The binder covers a mostly helical surface, with an adjoining loop, on a DUF3791 domain-containing protein from Prevotellaceae. It is an antibody Fv, with chains VH and VL numbered sequentially rather than by an antibody scheme. All structures and outcomes here come from prediction, and none is measured.

Target: MTKEQINKYLTNRAVDKMTEYLMQDYNISIEQALDFIYNSDTYQKLNDKETGLYVESPAYIYQLLDREYKTGVFA

Starting design: VH: QVQLVQSGAEVKKPGASVKLSCKASGFTDDFYSISWVRQAPGQGLEWMGEIKPEVGITNYAQKFQGRVTITADTSTSTAYMELSSLRSEDTAVYYCARAILIEDESGNSEYVPSFDSWGQGTLVTVSS VL: DIQMTQSPSSLSASVGDKVTITCHASQGISKYLAWYQQKPGKAPKPLIYAASSLHSGVPSRFSGGGSGADYTLTISSLQPEDFATYYCQQGFSPLGTFGQGTKVEIK

Predicted structure:
């Protein structure tokens, strides 16, 4: 796989898992989950190749998203 | 199976730098990381940092931030670790270790990274 | 950083004993927990990944368990080749950290 293919694959996997986890944890629709994710600072960092966040486990990335969901801030 | 072969033992004085190598051979198709882990005499394992060679992303333990630099050359399947400003407490065996980070093809299954391959270790002695 | 604490630091046991080693993480790590065996002068050998899955070639007397922040390694019937030091390691965060080790010695 090329570097671009790895990046796209891992980023998509992370979004898919975060969507699933958010829906399960807060009993919200897929549309609500995706809307939150795509407008989050967590997604901004996930999509920024220079941060390297996309190479981490979906569970780790979701911990960041979940914290942002609960508190309103990326931390 | 993947084999990790490390460079030979080093003797250094305080204040010097050391650069170690770790060459991987065998299968390399998976997305992976190379970590450097050291062990001082009679002590436990200490994680220093990692590189994901295919994308060049590094992470360093806070203790080593500013002193350690990890690099990789994907064309030779070799990772490097450079530790600067050496002190006597840096005397240790330095291991490289590989983890496979991409989940398998079983669909929704995730697998956890773990070090499935270790190099033989390289002794670095720092003496005044 | 996620800190990993093993208990006990050392233990003495006889061949045939059941041995249990615990590992506590400073936060939940979602079963991103591995165990390694190390003998003097040798590189560590992988035993367990994902908290409970055995690496290929590892005898079935080894088992792992736990969730959240608390994990165990169990050797159901200790063999002569099992006298070694055991380490847990978390792979949850980018900064993979090890426990301090548990030395298993002959009683």

Each design is compared with the reference, the best design so far, which is initially the starting one.

## Design 1

Q: VH K52, in CDR-H2, rests on target V55 and forms a salt bridge with target E56. VL S30, in CDR-L1, grazes target A59. Are K52→P and S30→L a good idea or a bad one?

A: A bad idea; predicted binding drops sharply. No reliable pose emerges. Proline removes the charge and may distort the loop, though leucine could share the blame.

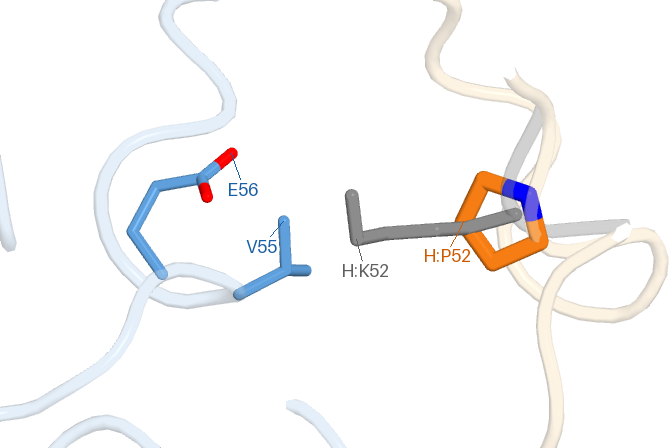
VH K52→P overlaid on the earlier pose near target V55 and E56, with the old side chain gray, the new one orange and target residues blue. Here and below, any dashes link polar atoms that lie close in one sampled model; a bond that most other predictions lack is treated as absent in the text.

## Design 2

Q: VL F92, in CDR-L3, lies against target A59, Y60 and Q63. Could you tell me whether F92→I with VH K52→R improves affinity?

A: No, predicted affinity drops, and the pose is uncertain. Arginine keeps the charge, while isoleucine gives up a broad ring that may suit this patch.

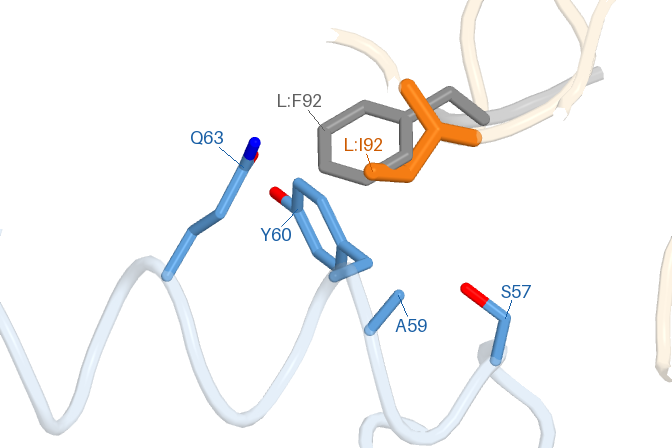
VL F92→I beside target S57, A59, Y60 and Q63.

## Design 3

Q: VH E103, in CDR-H3, only brushes target Y9 and R13. Is the binder worse after E103→Y and VL F92→G, which removes the ring against target Y60?

A: Yes, it is predicted to bind worse, with no dependable pose. Both designs lacking F92 fall behind, suggesting that the ring matters, although neither tests it alone.

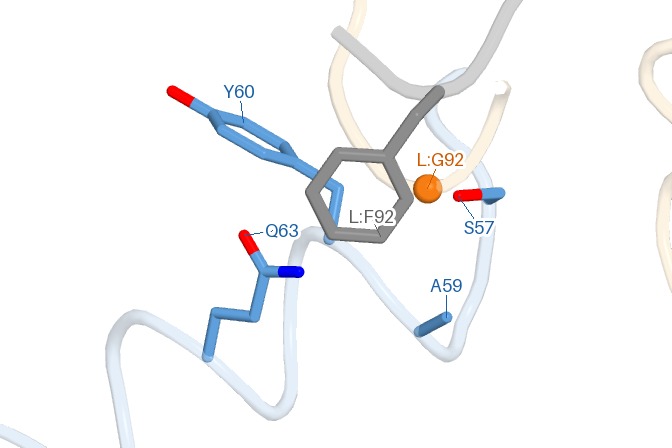
VL F92→G beside target S57, A59, Y60 and Q63.

## Design 4

Q: VL P94, in CDR-L3, sits against target E56 and Y60. If the reference acquires P94→S, which way does binding move?

A: Upward, by prediction, and this becomes the reference. Serine hydrogen-bonds to target E56, and the VL F92 backbone gains a hydrogen bond to target S57. Target E56 loses its salt bridge with VH K52 but also its proximity to the like-charged VH E50, while VH I57 leaves target G52. A hydroxyl probably suits the acidic side chain better than proline, which cannot donate a hydrogen bond.

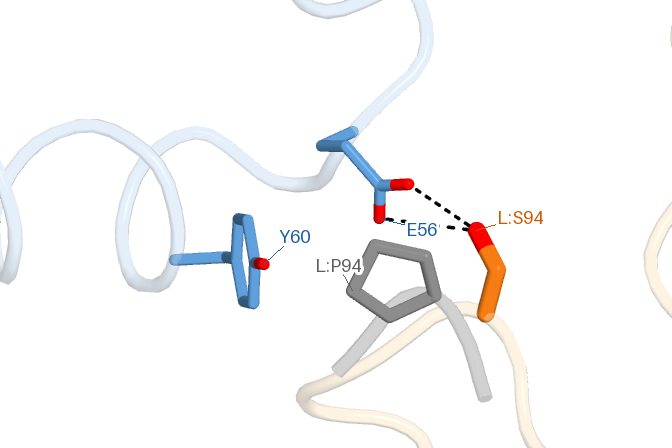
VL P94→S beside target E56 and Y60.

## Design 5

Q: VH K52 now touches only target V55, and VH I102, in CDR-H3, meets target M1 and Y9. Are K52→I and I102→W a good move?

A: No, modelled binding drops. Both new residues keep the same partners, so the contacts do not explain the loss.

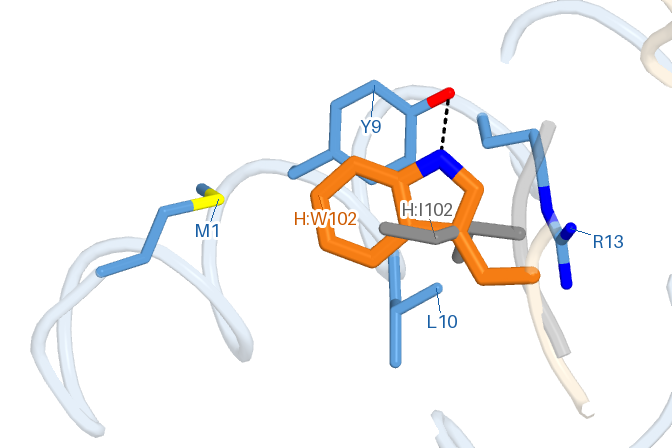
VH I102→W beside target M1, Y9, L10 and R13.

## Design 6

Q: VL S93, in CDR-L3, leans on target Y60, and VH K52 on target V55. Would you say that S93→R with K52→R improves affinity?

A: No, computed affinity falls steeply, and no trustworthy pose remains. Arginine may be too long for either site, but the effects cannot be separated.

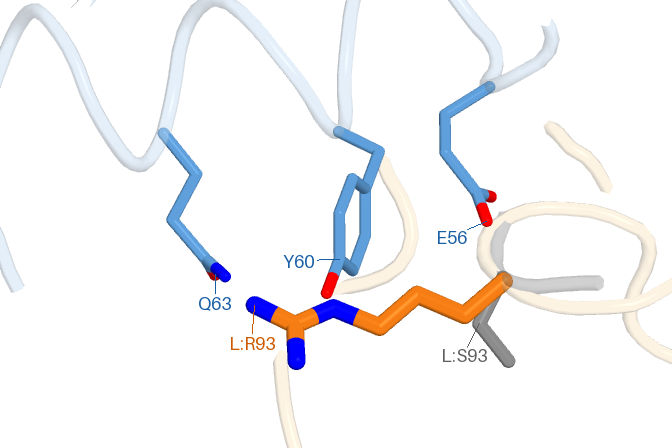
VL S93→R overlaid on the earlier pose near target E56, Y60 and Q63.

## Design 7

Q: VH F31, in CDR-H1, nestles against target I6 and L10, while VL S30 skims target A59. Do F31→H and S30→G make a worse binder than the reference?

A: Yes, far worse in the prediction, with the pose unresolved. Polar histidine is plausibly a poor partner for these hydrophobic helix residues, though glycine may also loosen CDR-L1.

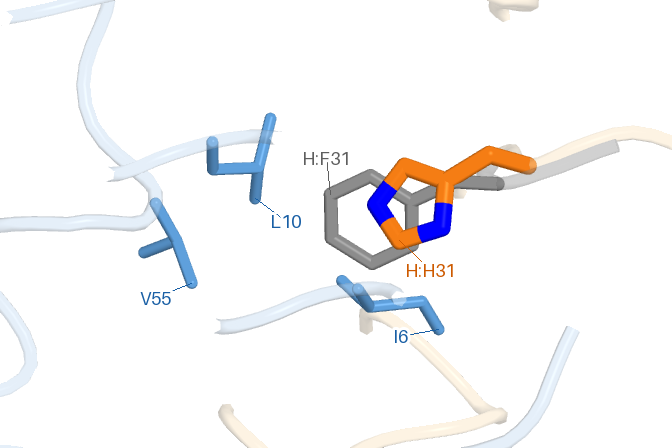
VH F31→H overlaid on the earlier pose near target I6, L10 and V55.

## Design 8

Q: VH V55, in CDR-H2, contacts target I6. Suppose it becomes tyrosine, V55→Y: where does binding go?

A: Far downward, the prediction says, and the binder has no clear placement. This lone substitution suggests that the space beside the target helix cannot take a large ring.

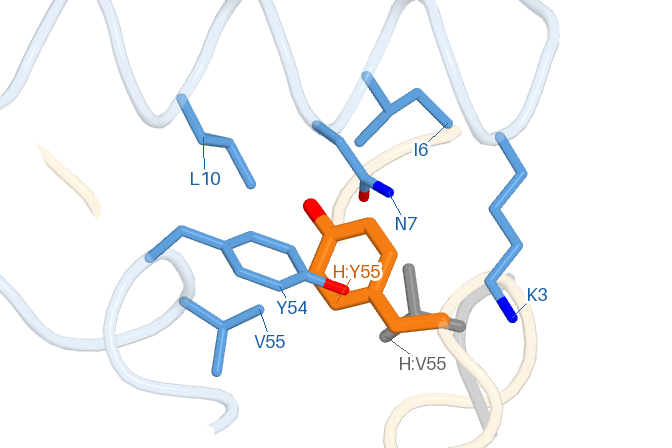
VH V55→Y among target K3, I6, N7, L10, Y54 and V55.

## Design 9

Q: VL Y32, in CDR-L1, covers target S57 and A59. Is Y32→I wise, together with VH V55→F beside target I6?

A: Unwise; predicted binding drops heavily, with no convincing pose. Phenylalanine lacks tyrosine's hydroxyl, so bulk at VH 55 is a plausible shared problem, but losing Y32 may contribute.

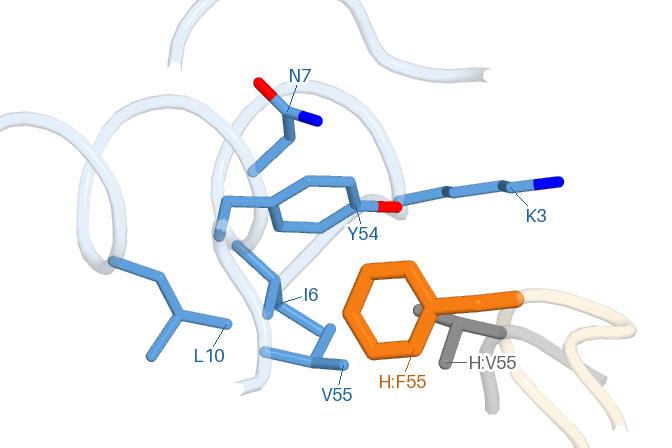
VH V55→F among target K3, I6, N7, L10, Y54 and V55.

## Design 10

Q: VL Y32 meets target S57 and A59, and VL S93 meets target Y60. Might I ask whether Y32→K and S93→G raise affinity?

A: No, expected affinity is much lower, and the pose is unreliable. A flat ring becomes a flexible charge and a small side chain disappears, so either could weaken the packing.

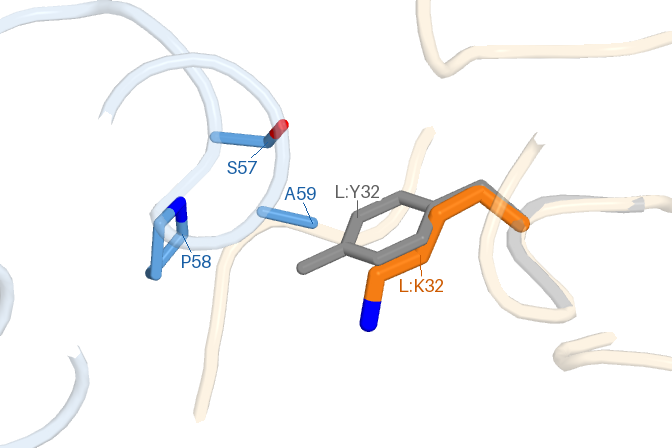
VL Y32→K overlaid on the earlier pose near target S57, P58 and A59.

## Design 11

Q: VH V55 touches target I6, and VL S30 hardly reaches target A59. Is binding worse after V55→I and S30→W?

A: Yes, it is predicted to be worse. Isoleucine contacts target K3, I6 and Y54, and tryptophan reaches target Y21, A59 and Y62. These wider contacts do not explain the decline, and touching more need not mean fitting better.

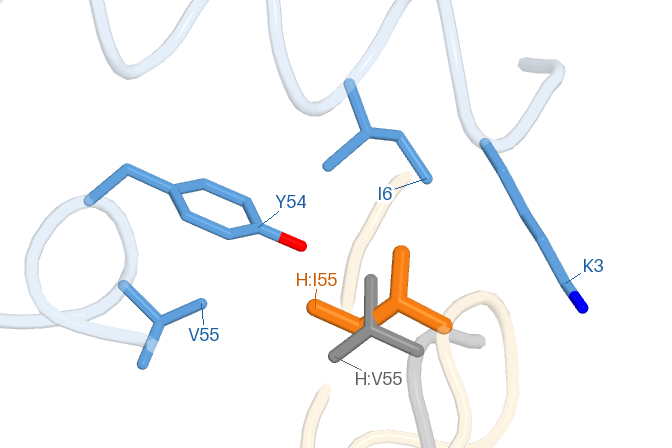
VH V55→I beside target K3, I6, Y54 and V55.

## Design 12

Q: VH I57, in CDR-H2, rests on target V55, and VH S109, in CDR-H3, brushes target K17. Which direction would I57→P and S109→N take binding?

A: Steeply downward in the calculation, leaving no credible pose. Proline may bend CDR-H2 away from its hydrophobic contact, though asparagine's part is unknown.

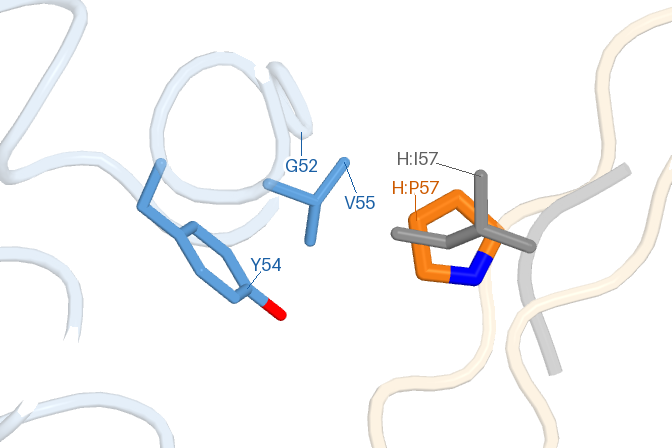
VH I57→P beside target G52, Y54 and V55.

## Design 13

Q: VH S109 and VL S30 make only glancing contact with target K17 and A59, respectively. Are S109→R and S30→P a good or bad idea?

A: Bad; predicted binding falls a long way, and the pose is in doubt. Arginine brings positive charge near a lysine, and proline restricts the backbone. Either could be responsible.

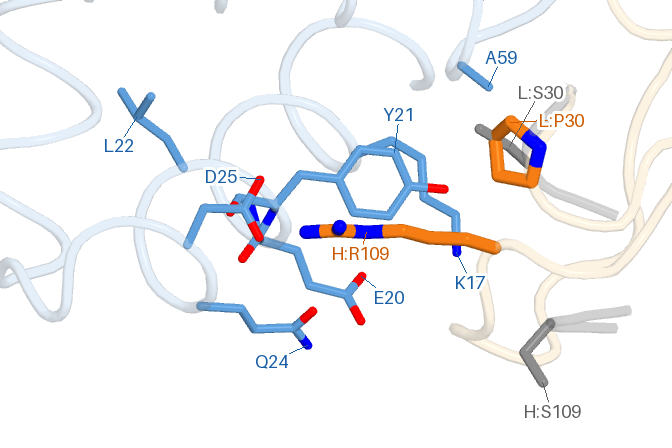
VH S109→R and VL S30→P overlaid on the earlier pose near target K17, Y21 and A59.

## Design 14

Q: VH Y111, in CDR-H3, lies along target R13. Could you say whether Y111→F improves affinity?

A: No, modelled affinity drops. Phenylalanine only grazes target R13 and V55, and VH I102 loses target Y9. Only a hydroxyl is removed, so that group probably helps position the ring and its loop.

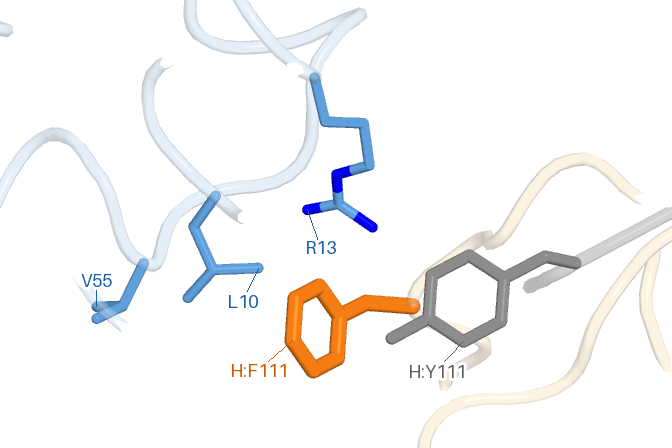
VH Y111→F near target L10, R13 and V55, with the old binder overlaid on the new pose.

## Design 15

Q: VH E54, in CDR-H2, abuts target I6, and VL S93 abuts target Y60. Do E54→Q and S93→T leave a worse binder?

A: No, it is predicted to bind better, and it becomes the reference. Both residues keep their partners. VH D29 gains a backbone-to-backbone hydrogen bond with target M1, VH E110 settles against target K17, and the VH Y111 backbone hydrogen-bonds to target R13. VH I102 loses target Y9, and VL Q27 loses its hydrogen bond to target Q63.

Removing a charge beside hydrophobic I6 may help, as may threonine's extra methyl beside Y60, but neither is tested alone.

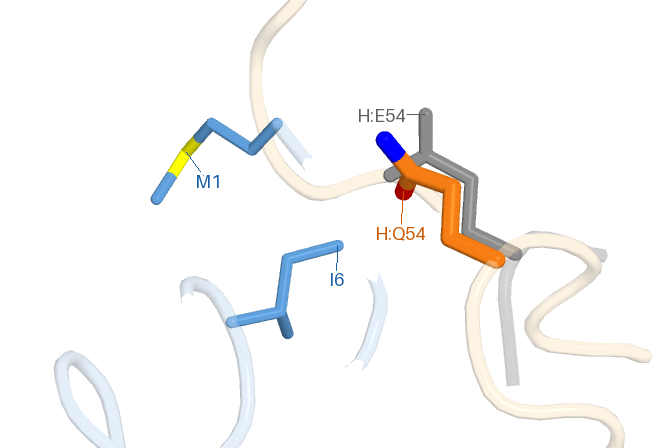
VH E54→Q beside target M1 and I6.

## Design 16

Q: VH K52 still touches target V55, while VH I102 now has no steady target contact. If the reference acquires K52→F and I102→L, how does binding shift?

A: Upward, by prediction, giving a new reference. Phenylalanine packs against target V55, leucine makes no lasting contact, and VH I57 regains target G52. A ring may suit the valine better than a lysine that has lost its salt bridge. Still, hydrophobic isoleucine at VH 52 is part of a losing pair in Design 5, and leucine could act indirectly, so the credit stays uncertain.

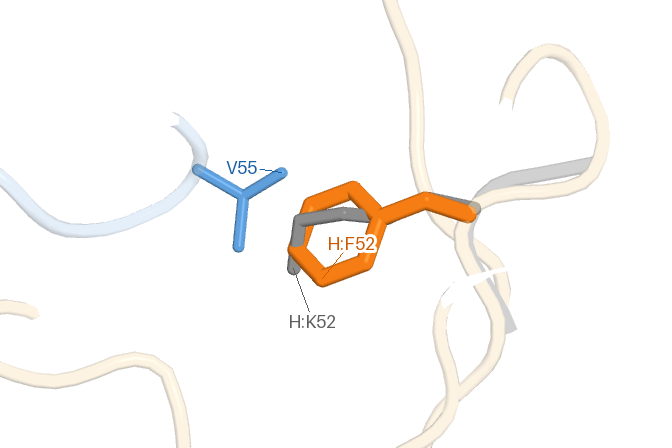
VH K52→F beside target V55.

## What the predictions favor

Design 16 is the best overall, with a confidently modelled interface and far better predicted binding than the start. It carries VH K52→F, E54→Q and I102→L, with VL S93→T and P94→S.

Final design: VH: QVQLVQSGAEVKKPGASVKLSCKASGFTDDFYSISWVRQAPGQGLEWMGEIFPQVGITNYAQKFQGRVTITADTSTSTAYMELSSLRSEDTAVYYCARAILLEDESGNSEYVPSFDSWGQGTLVTVSS VL: DIQMTQSPSSLSASVGDKVTITCHASQGISKYLAWYQQKPGKAPKPLIYAASSLHSGVPSRFSGGGSGADYTLTISSLQPEDFATYYCQQGFTSLGTFGQGTKVEIK

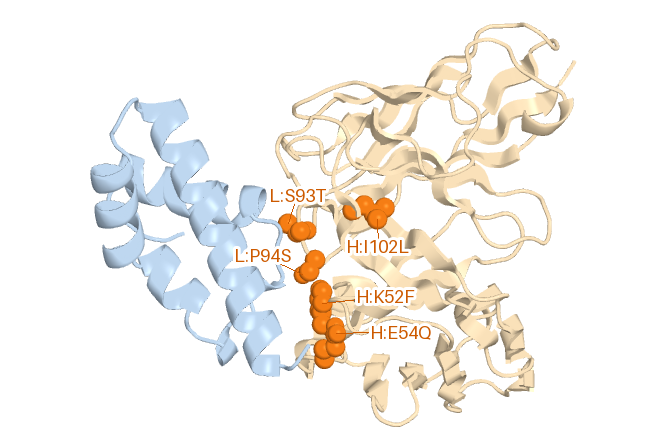
The final complex, with the target pale blue, the binder pale orange and side chains that differ from the start as orange spheres.

The predictions favor hydrophobic cover for target I6, L10 and V55, supplied by rings at VH 31 and 52, a compact valine at VH 55 and isoleucine at VH 57, with neutral glutamine at VH 54 alongside. Around target S57, A59 and Y60, they favor keeping the rings of VL Y32 and F92, with a small threonine at VL 93.

Polar contacts complete the interface. Target E56 takes a hydrogen bond from VL S94, target K17 forms a salt bridge with VH E110, and target Y21 hydrogen-bonds to that same glutamate. Target M1, R13, K17, E56 and S57 also bond to the binder's backbone.

The clearest things to avoid are a large ring at VH 55 and loss of the VH Y111 hydroxyl, since tyrosine at 55 and phenylalanine at 111 each lower predicted binding alone. On the weaker evidence of paired substitutions, the predictions also disfavor replacing VH F31, VL Y32, VL F92 or VL S30, and putting proline or arginine into the loop positions where they are tried.